Binder variants against the B12-binding domain of a bacterial methylmalonyl-CoA mutase

The target was the B12-binding domain protein of a bacterial methylmalonyl-CoA mutase.

Target sequence: MSGKRILMAKTGLDGHWRGPTIVARALRDAGFEVIMIGMARPEEVVQACVDEDVDLVGLNIGGHIDVAVRAVTALREERPELPVFCGGVVPPHAKRKLEALGVEVYPPGSQLPDIVGAARRLTGLG

Starting binder: PAIRIRFGAEGLSEEEAERRLREFFAQAGKEMAKLALENYDEIFLNSKSKRYKEIVKRLAKERLAQ

This is the structural model for those sequences.
Amino acid sequence: MSGKRILMAKTGLDGHWRGPTIVARALRDAGFEVIMIGMARPEEVVQACVDEDVDLVGLNIGGHIDVAVRAVTALREERPELPVFCGGVVPPHAKRKLEALGVEVYPPGSQLPDIVGAARRLTGLG
Amino acid sequence: PAIRIRFGAEGLSEEEAERRLREFFAQAGKEMAKLALENYDEIFLNSKSKRYKEIVKRLAKERLAQ
Repeated sequence: MSGKRILMAKTGLDGHWRGPTIVARALRDAGFEVIMIGMARPEEVVQACVDEDVDLVGLNIGGHIDVAVRAVTALREERPELPVFCGGVVPPHAKRKLEALGVEVYPPGSQLPDIVGAARRLTGLG
Repeated sequence: PAIRIRFGAEGLSEEEAERRLREFFAQAGKEMAKLALENYDEIFLNSKSKRYKEIVKRLAKERLAQ
């Protein structure tokens, strides 16, 4: 058991939940406690991070890039040291914005071991 | 290690919280409904209300039946 807690938040309004569900299961199987929230507004992402005292935020971005950027911006104000990674379809302009905010971007086709490895590294487990 | 599914019900009426949960499962599809039922006892709502847990269970089952 890792003792680390990950918030997985879907900020998009699309119906593409298979990927986030697969990732959540892989993270659970790797020993993380995973809290999932969907259709999340930026303030809901921040509130969940505070309430659950998470060690990492994973954002699933689908179609509503501005919501995701606002969520990360709010997280940087509230928990500036909290690591964030993201996945889903992320256009190049959005990728640049998110990386400028310190977010690691995992595009479609990223492998589960790489995502789990990132979670371990970002939470200080290796 | 666990998966918990969190819904922000703080400050919402039960009616409004149920509407958001219906929209969530309608959009999230069968995979999320299955995940919710697999982790039912670890489902977290911003309320400790047993009613909210039963609503999540019911709506997940309805989604799987579609």

All structures and binding outcomes were computed predictions, not measurements.

In round 1, the model suggested that A2→M/R6→Q left affinity lower than in the starting design, which remained the parent. Binder A2 and R6 had hydrogen-bonded through their backbones to a target strand, and R6 had formed salt bridges with target D51 and E52. The variant could not be placed reliably. Losing the arginine's charge was a plausible cause, although methionine may have contributed.

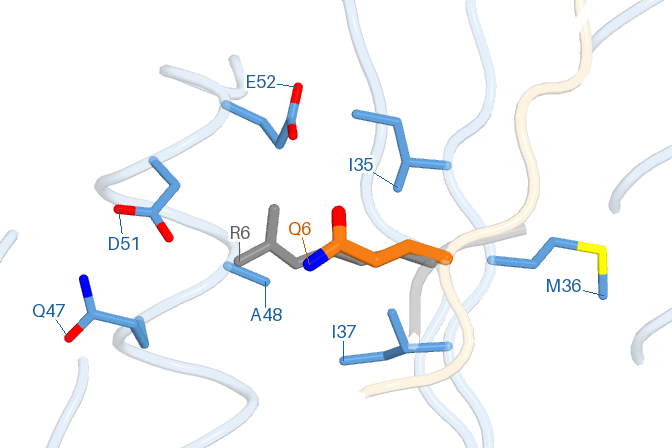
R6→Q near target I35, I37, D51 and E52, with the old side chain gray, the new one orange and target residues blue. Here and below, any dashes link polar atoms that lie close in one sampled model; the discussion ignores those that don't recur across predictions.

With Q27→L/K34→R installed in round 2, predicted binding was about equivalent, and the parent was kept. In the binder's first helix, Q27 had rested against target M39, whereas leucine only grazed that residue and its surroundings. Binder F24 gained contact with M39, perhaps compensating. Either basic residue at binder position 34 scarcely reached target R25.

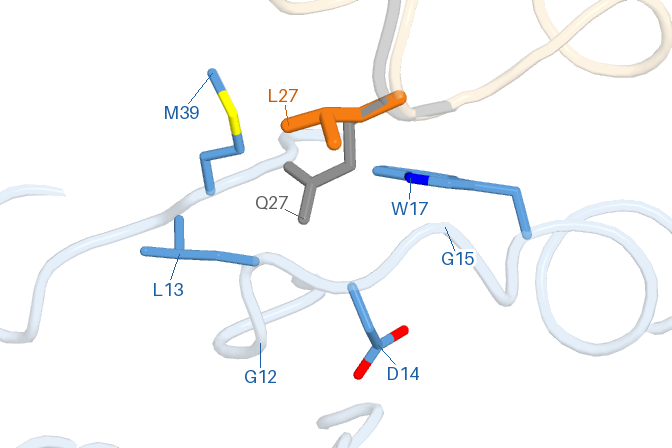
Q27→L near target L13, D14, G15, W17 and M39.

Round 3 tested I3→E/R6→I, which lowered predicted affinity and was discarded. On the binder strand, I3 had nestled among target A24, R25, R28 and M36. No dependable complex emerged, but the swaps presumably put a charge where a nonpolar group had fitted while removing the salt bridges of binder R6.

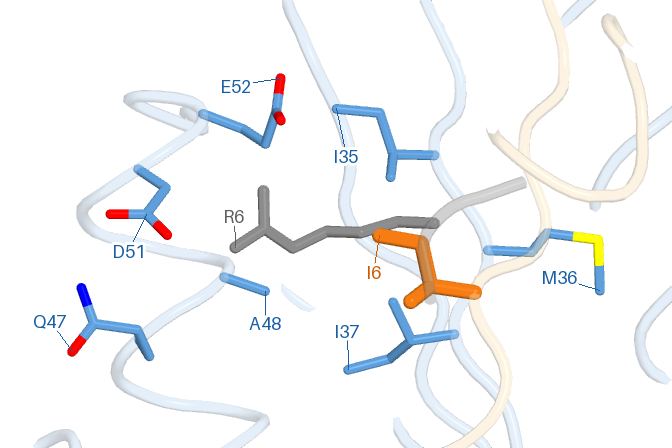
R6→I near target I35, I37, D51 and E52.

Given R6→Q/L35→Q in round 4, the binder was expected to bind worse, so the parent stood. L35, in the binder's second helix, had lain against target T21 and M36. The new arrangement was uncertain, but glutamine would supply neither the charge of arginine nor the hydrophobic surface of leucine.

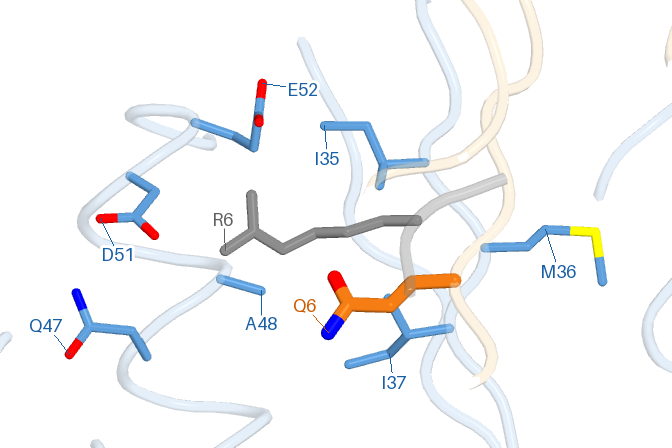
R6→Q near target I35, I37, A48, D51 and E52.

The round 5 variant, A28→Q/F44→R, showed a predicted affinity loss and was dropped. Binder A28 had sat against target W17, while binder F44 only brushed target E52. Glutamine may have been too large beside the tryptophan, although no reliable structure supported this reading.

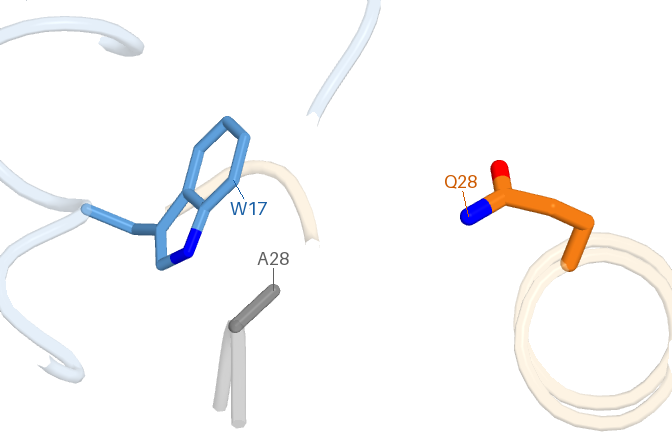
A28→Q near target W17, overlaid on the parent's pose.

In round 6, the model suggested that A2→G/E31→D/L35→F/N39→E left affinity far higher, and this variant became the parent. Binder G2 kept the backbone hydrogen bond to target V34 and added one to F32. Binder D31 retained the salt bridge to target R18 with less packing. Binder F35 preserved leucine's contacts and also reached target R25. Where binder N39 had barely met target R28, glutamate formed salt bridges with both R25 and R28. Elsewhere, binder F24 gained target M39, and binder M32 lost target M36. A broader nonpolar face and an added acid plausibly suited the arginine-rich target helix, but no single swap could be credited.

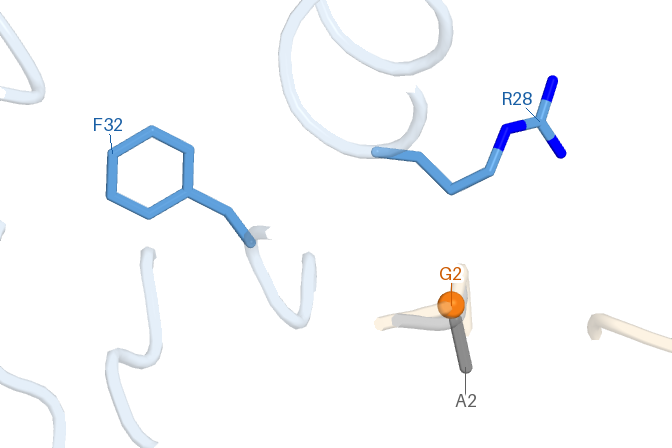
A2→G near target R28 and F32.

With A17→Q/Q27→L installed in round 7, the binder was predicted to be superior, and both swaps were carried forward. Binder position 17 made no lasting target contact before or after. Binder L27 stayed against target M39 but gave up glutamine's hydrogen bond to the target L13 backbone, and binder F24 lost target W17. These contacts did not explain the gain, and Q27→L had been part of a neutral pair in round 2.

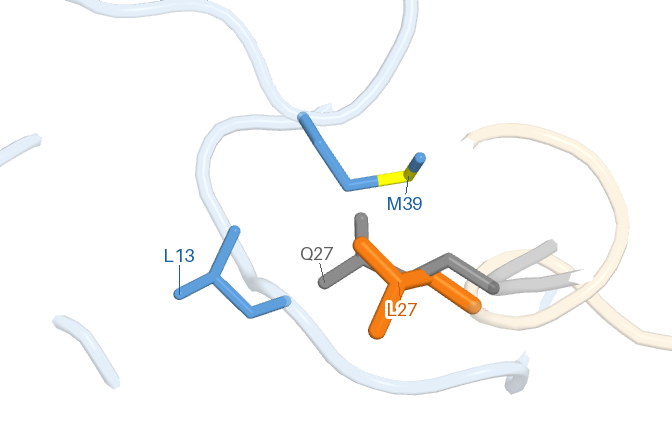
Q27→L near target L13 and M39.

Round 8 introduced I5→V/L45→A, which raised predicted affinity and gave the next parent. On the binder strand, valine touched target M36 as isoleucine had, while binder loop position 45 remained without steady contact. Binder F24 regained target W17, so the smaller side chains may have allowed some repacking.

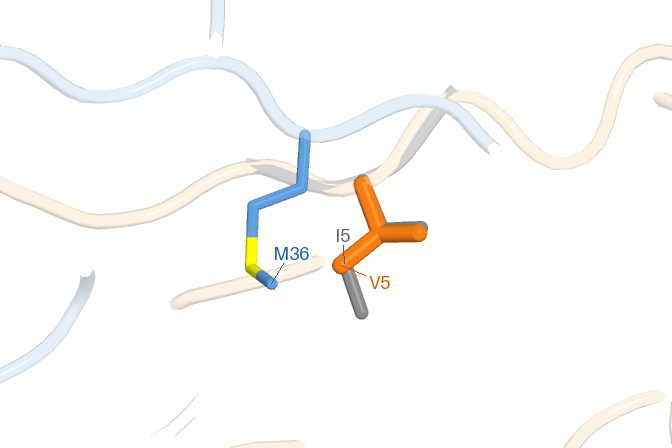
I5→V near target M36.

Given P1→N/R6→I in round 9, the binder was expected to bind far worse, and neither swap was kept. Binder P1 had rested on target G31, which asparagine only skimmed. Binder I6 preserved the backbone bond to target M36 and the packing against I35 and I37, but lost A48 and the salt bridges to D51 and E52. This suggested that strand pairing and hydrophobic contact could not replace arginine's reach and charge, though the terminal swap may also have mattered.

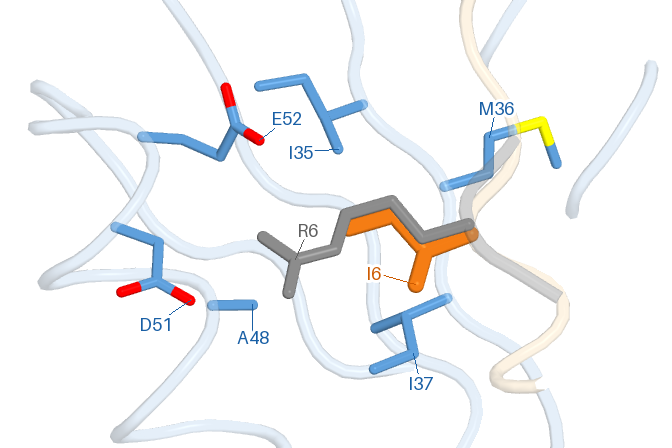
R6→I near target I35, M36, I37, A48, D51 and E52.

The round 10 variant, F35→A/E38→H, showed a large predicted affinity loss and was set aside. Binder F35 had covered target T21, R25 and M36, and binder E38 had paired with R25. The binding mode was unresolved, but removing both the ring and the negative charge probably loosened the second helix's hold around that arginine.

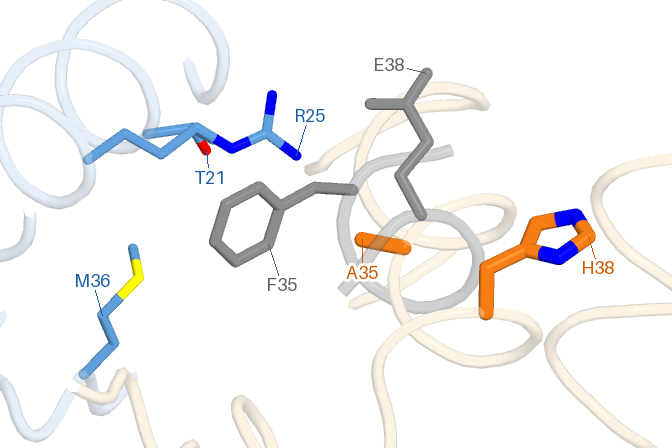
F35→A/E38→H near target T21, R25 and M36.

In round 11, the model suggested that P1→M/R22→K/D31→I/M32→T left affinity far lower, and the parent was retained. Binder P1 had contacted target G31, and binder R22 had no steady partner. Binder D31 had lightly touched target W17 and R18, with binder M32 lying against W17. The variant had no trustworthy placement. Removing an acid near R18 and shortening the side chain beside W17 were both possible causes.

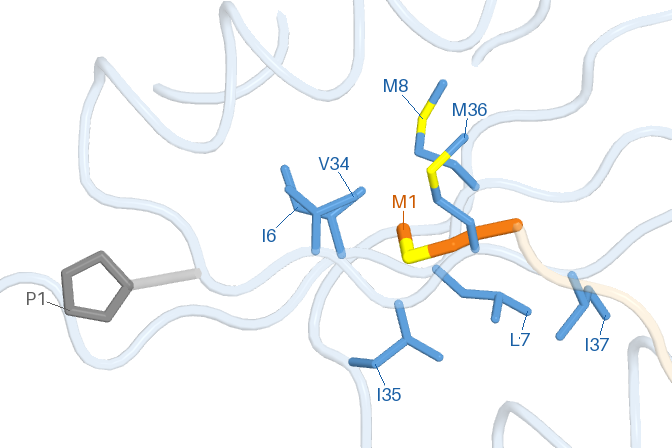
P1→M overlaid on the parent's pose, with target I6 to M8 and V34 to I37.

With P1→A/F35→Y installed in round 12, the binder was predicted to be far inferior, and the pair was rejected. No convincing complex showed what became of the contacts with target G31, T21, R25 and M36. Tyrosine's hydroxyl may have been hard to accommodate where phenylalanine had fitted, but binder P1 was also replaced, as in rounds 9 and 11.

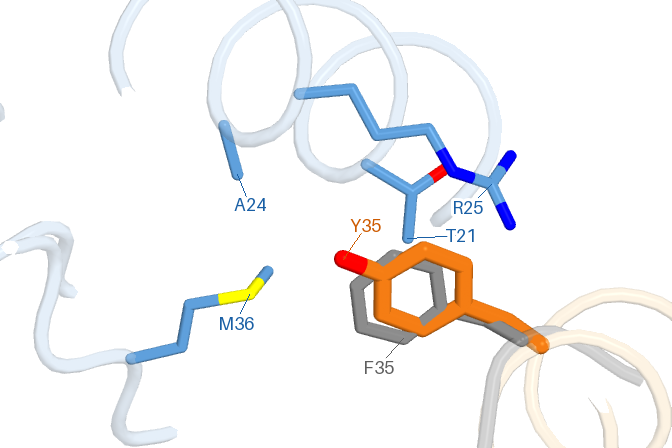
F35→Y near target T21, A24, R25 and M36, overlaid on the parent's pose.

Round 13 tested L27→A/D31→L, which sharply lowered predicted affinity and was not retained. Binder L27 had leaned on target M39, and binder D31 had lain at the edge of target W17 and R18. Although the new geometry was uncertain, alanine would offer the methionine less surface, and leucine could not complement the arginine's charge.

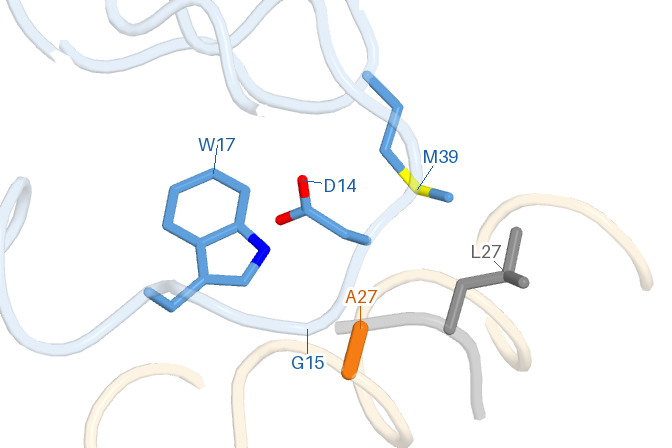
L27→A near target D14, G15, W17 and M39.

Given A36→I/S47→V in round 14, the binder was expected to bind better, and it became the parent. Neither binder position, 36 in the second helix or 47 in a loop, touched the target steadily before or after. Binder R4 gained packing against target I35. The larger nonpolar residues may have steadied the binder's own fold, but the contacts did not establish a cause.

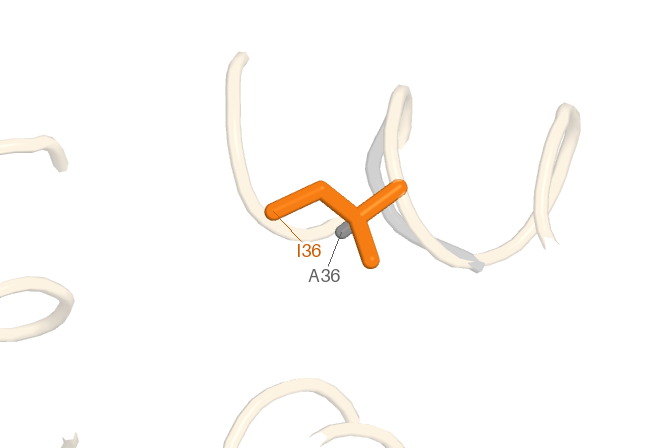
A36→I, with no target residue close enough to be drawn.

The round 15 variant, I3→K/D31→Q, showed a large predicted affinity loss and was discarded. Binder I3 had occupied the site lined by target A24, R25, R28 and M36, and in this parent binder D31 formed a salt bridge with target R18. The variant could not be positioned with confidence. Lysine presumably brought positive charge between two arginines, while glutamine removed a favorable charge pair.

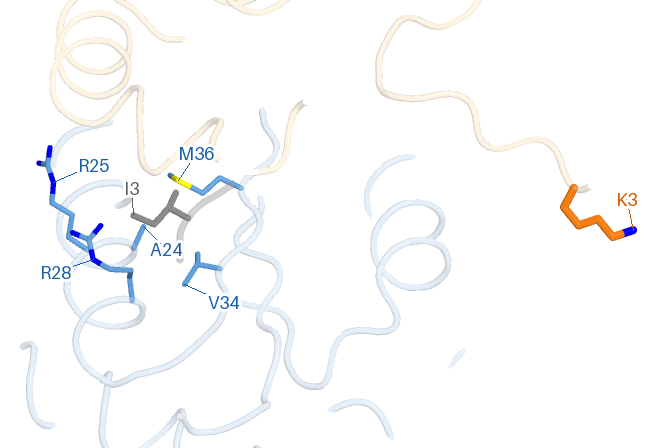
I3→K near target A24, R25, R28, V34 and M36, overlaid on the parent's pose.

In round 16, the model suggested that G2→R/R6→Y/F24→S/L27→H left affinity far lower, so the parent was unchanged. Binder R2 lost the backbone bond to target F32. Binder Y6 kept the strand contacts but offered a hydrogen bond to target E52 in place of the salt bridges to D51 and E52. Binder S24 lost target M39, although binder H27 still met it. Contacts also disappeared between binder I3 and target M36, and in the packing of binder E42 against target R28. The decline probably reflected several of these losses.

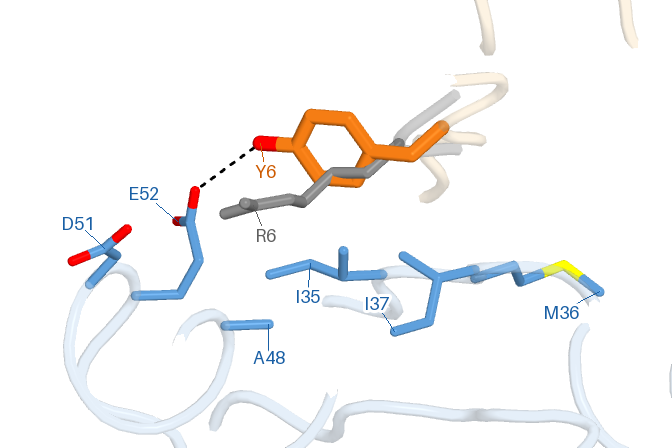
R6→Y near target I35, M36, I37, A48, D51 and E52.

The best design was that of round 14, which carried A2→G/I5→V/A17→Q/Q27→L/E31→D/L35→F/A36→I/N39→E/L45→A/S47→V. It had a confidently modeled interface and was predicted to bind far better than the starting design.

Final binder: PGIRVRFGAEGLSEEEQERRLREFFALAGKDMAKFILEEYDEIFANVKSKRYKEIVKRLAKERLAQ

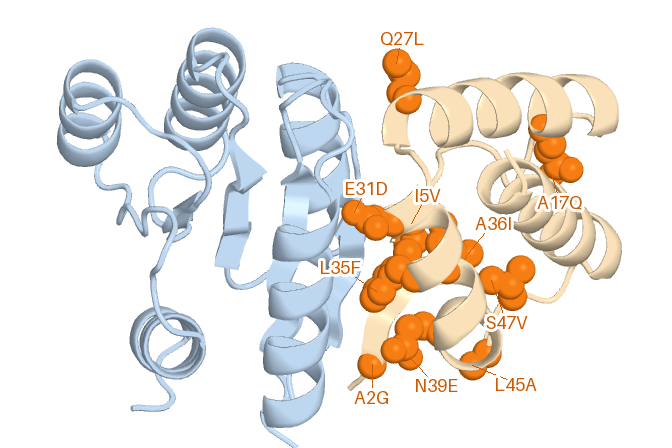
The final complex, with the target pale blue, the binder pale orange and side chains that differ from the start as orange spheres.

Overall, the predictions favored a binder strand paired with target F32, V34 and M36. That strand carried glycine at position 2, nonpolar residues at 3 and 5, and arginines at 4 and 6 facing target E33, D51 and E52. In the binder helices, they favored nonpolar residues at 24 and 27 against target M39, A28 and M32 against target W17, and phenylalanine at 35 over target T21, R25 and M36. Acids at binder positions 31, 38, 39 and 42 complemented target R18, R25 and R28. The predictions disfavored variants that replaced binder P1 or R6, put a charge at 3 or glutamine at 28, removed the acid at 31 or 38, or made position 35 small or more polar. Because swaps always came in combination, each single-position preference remained an inference.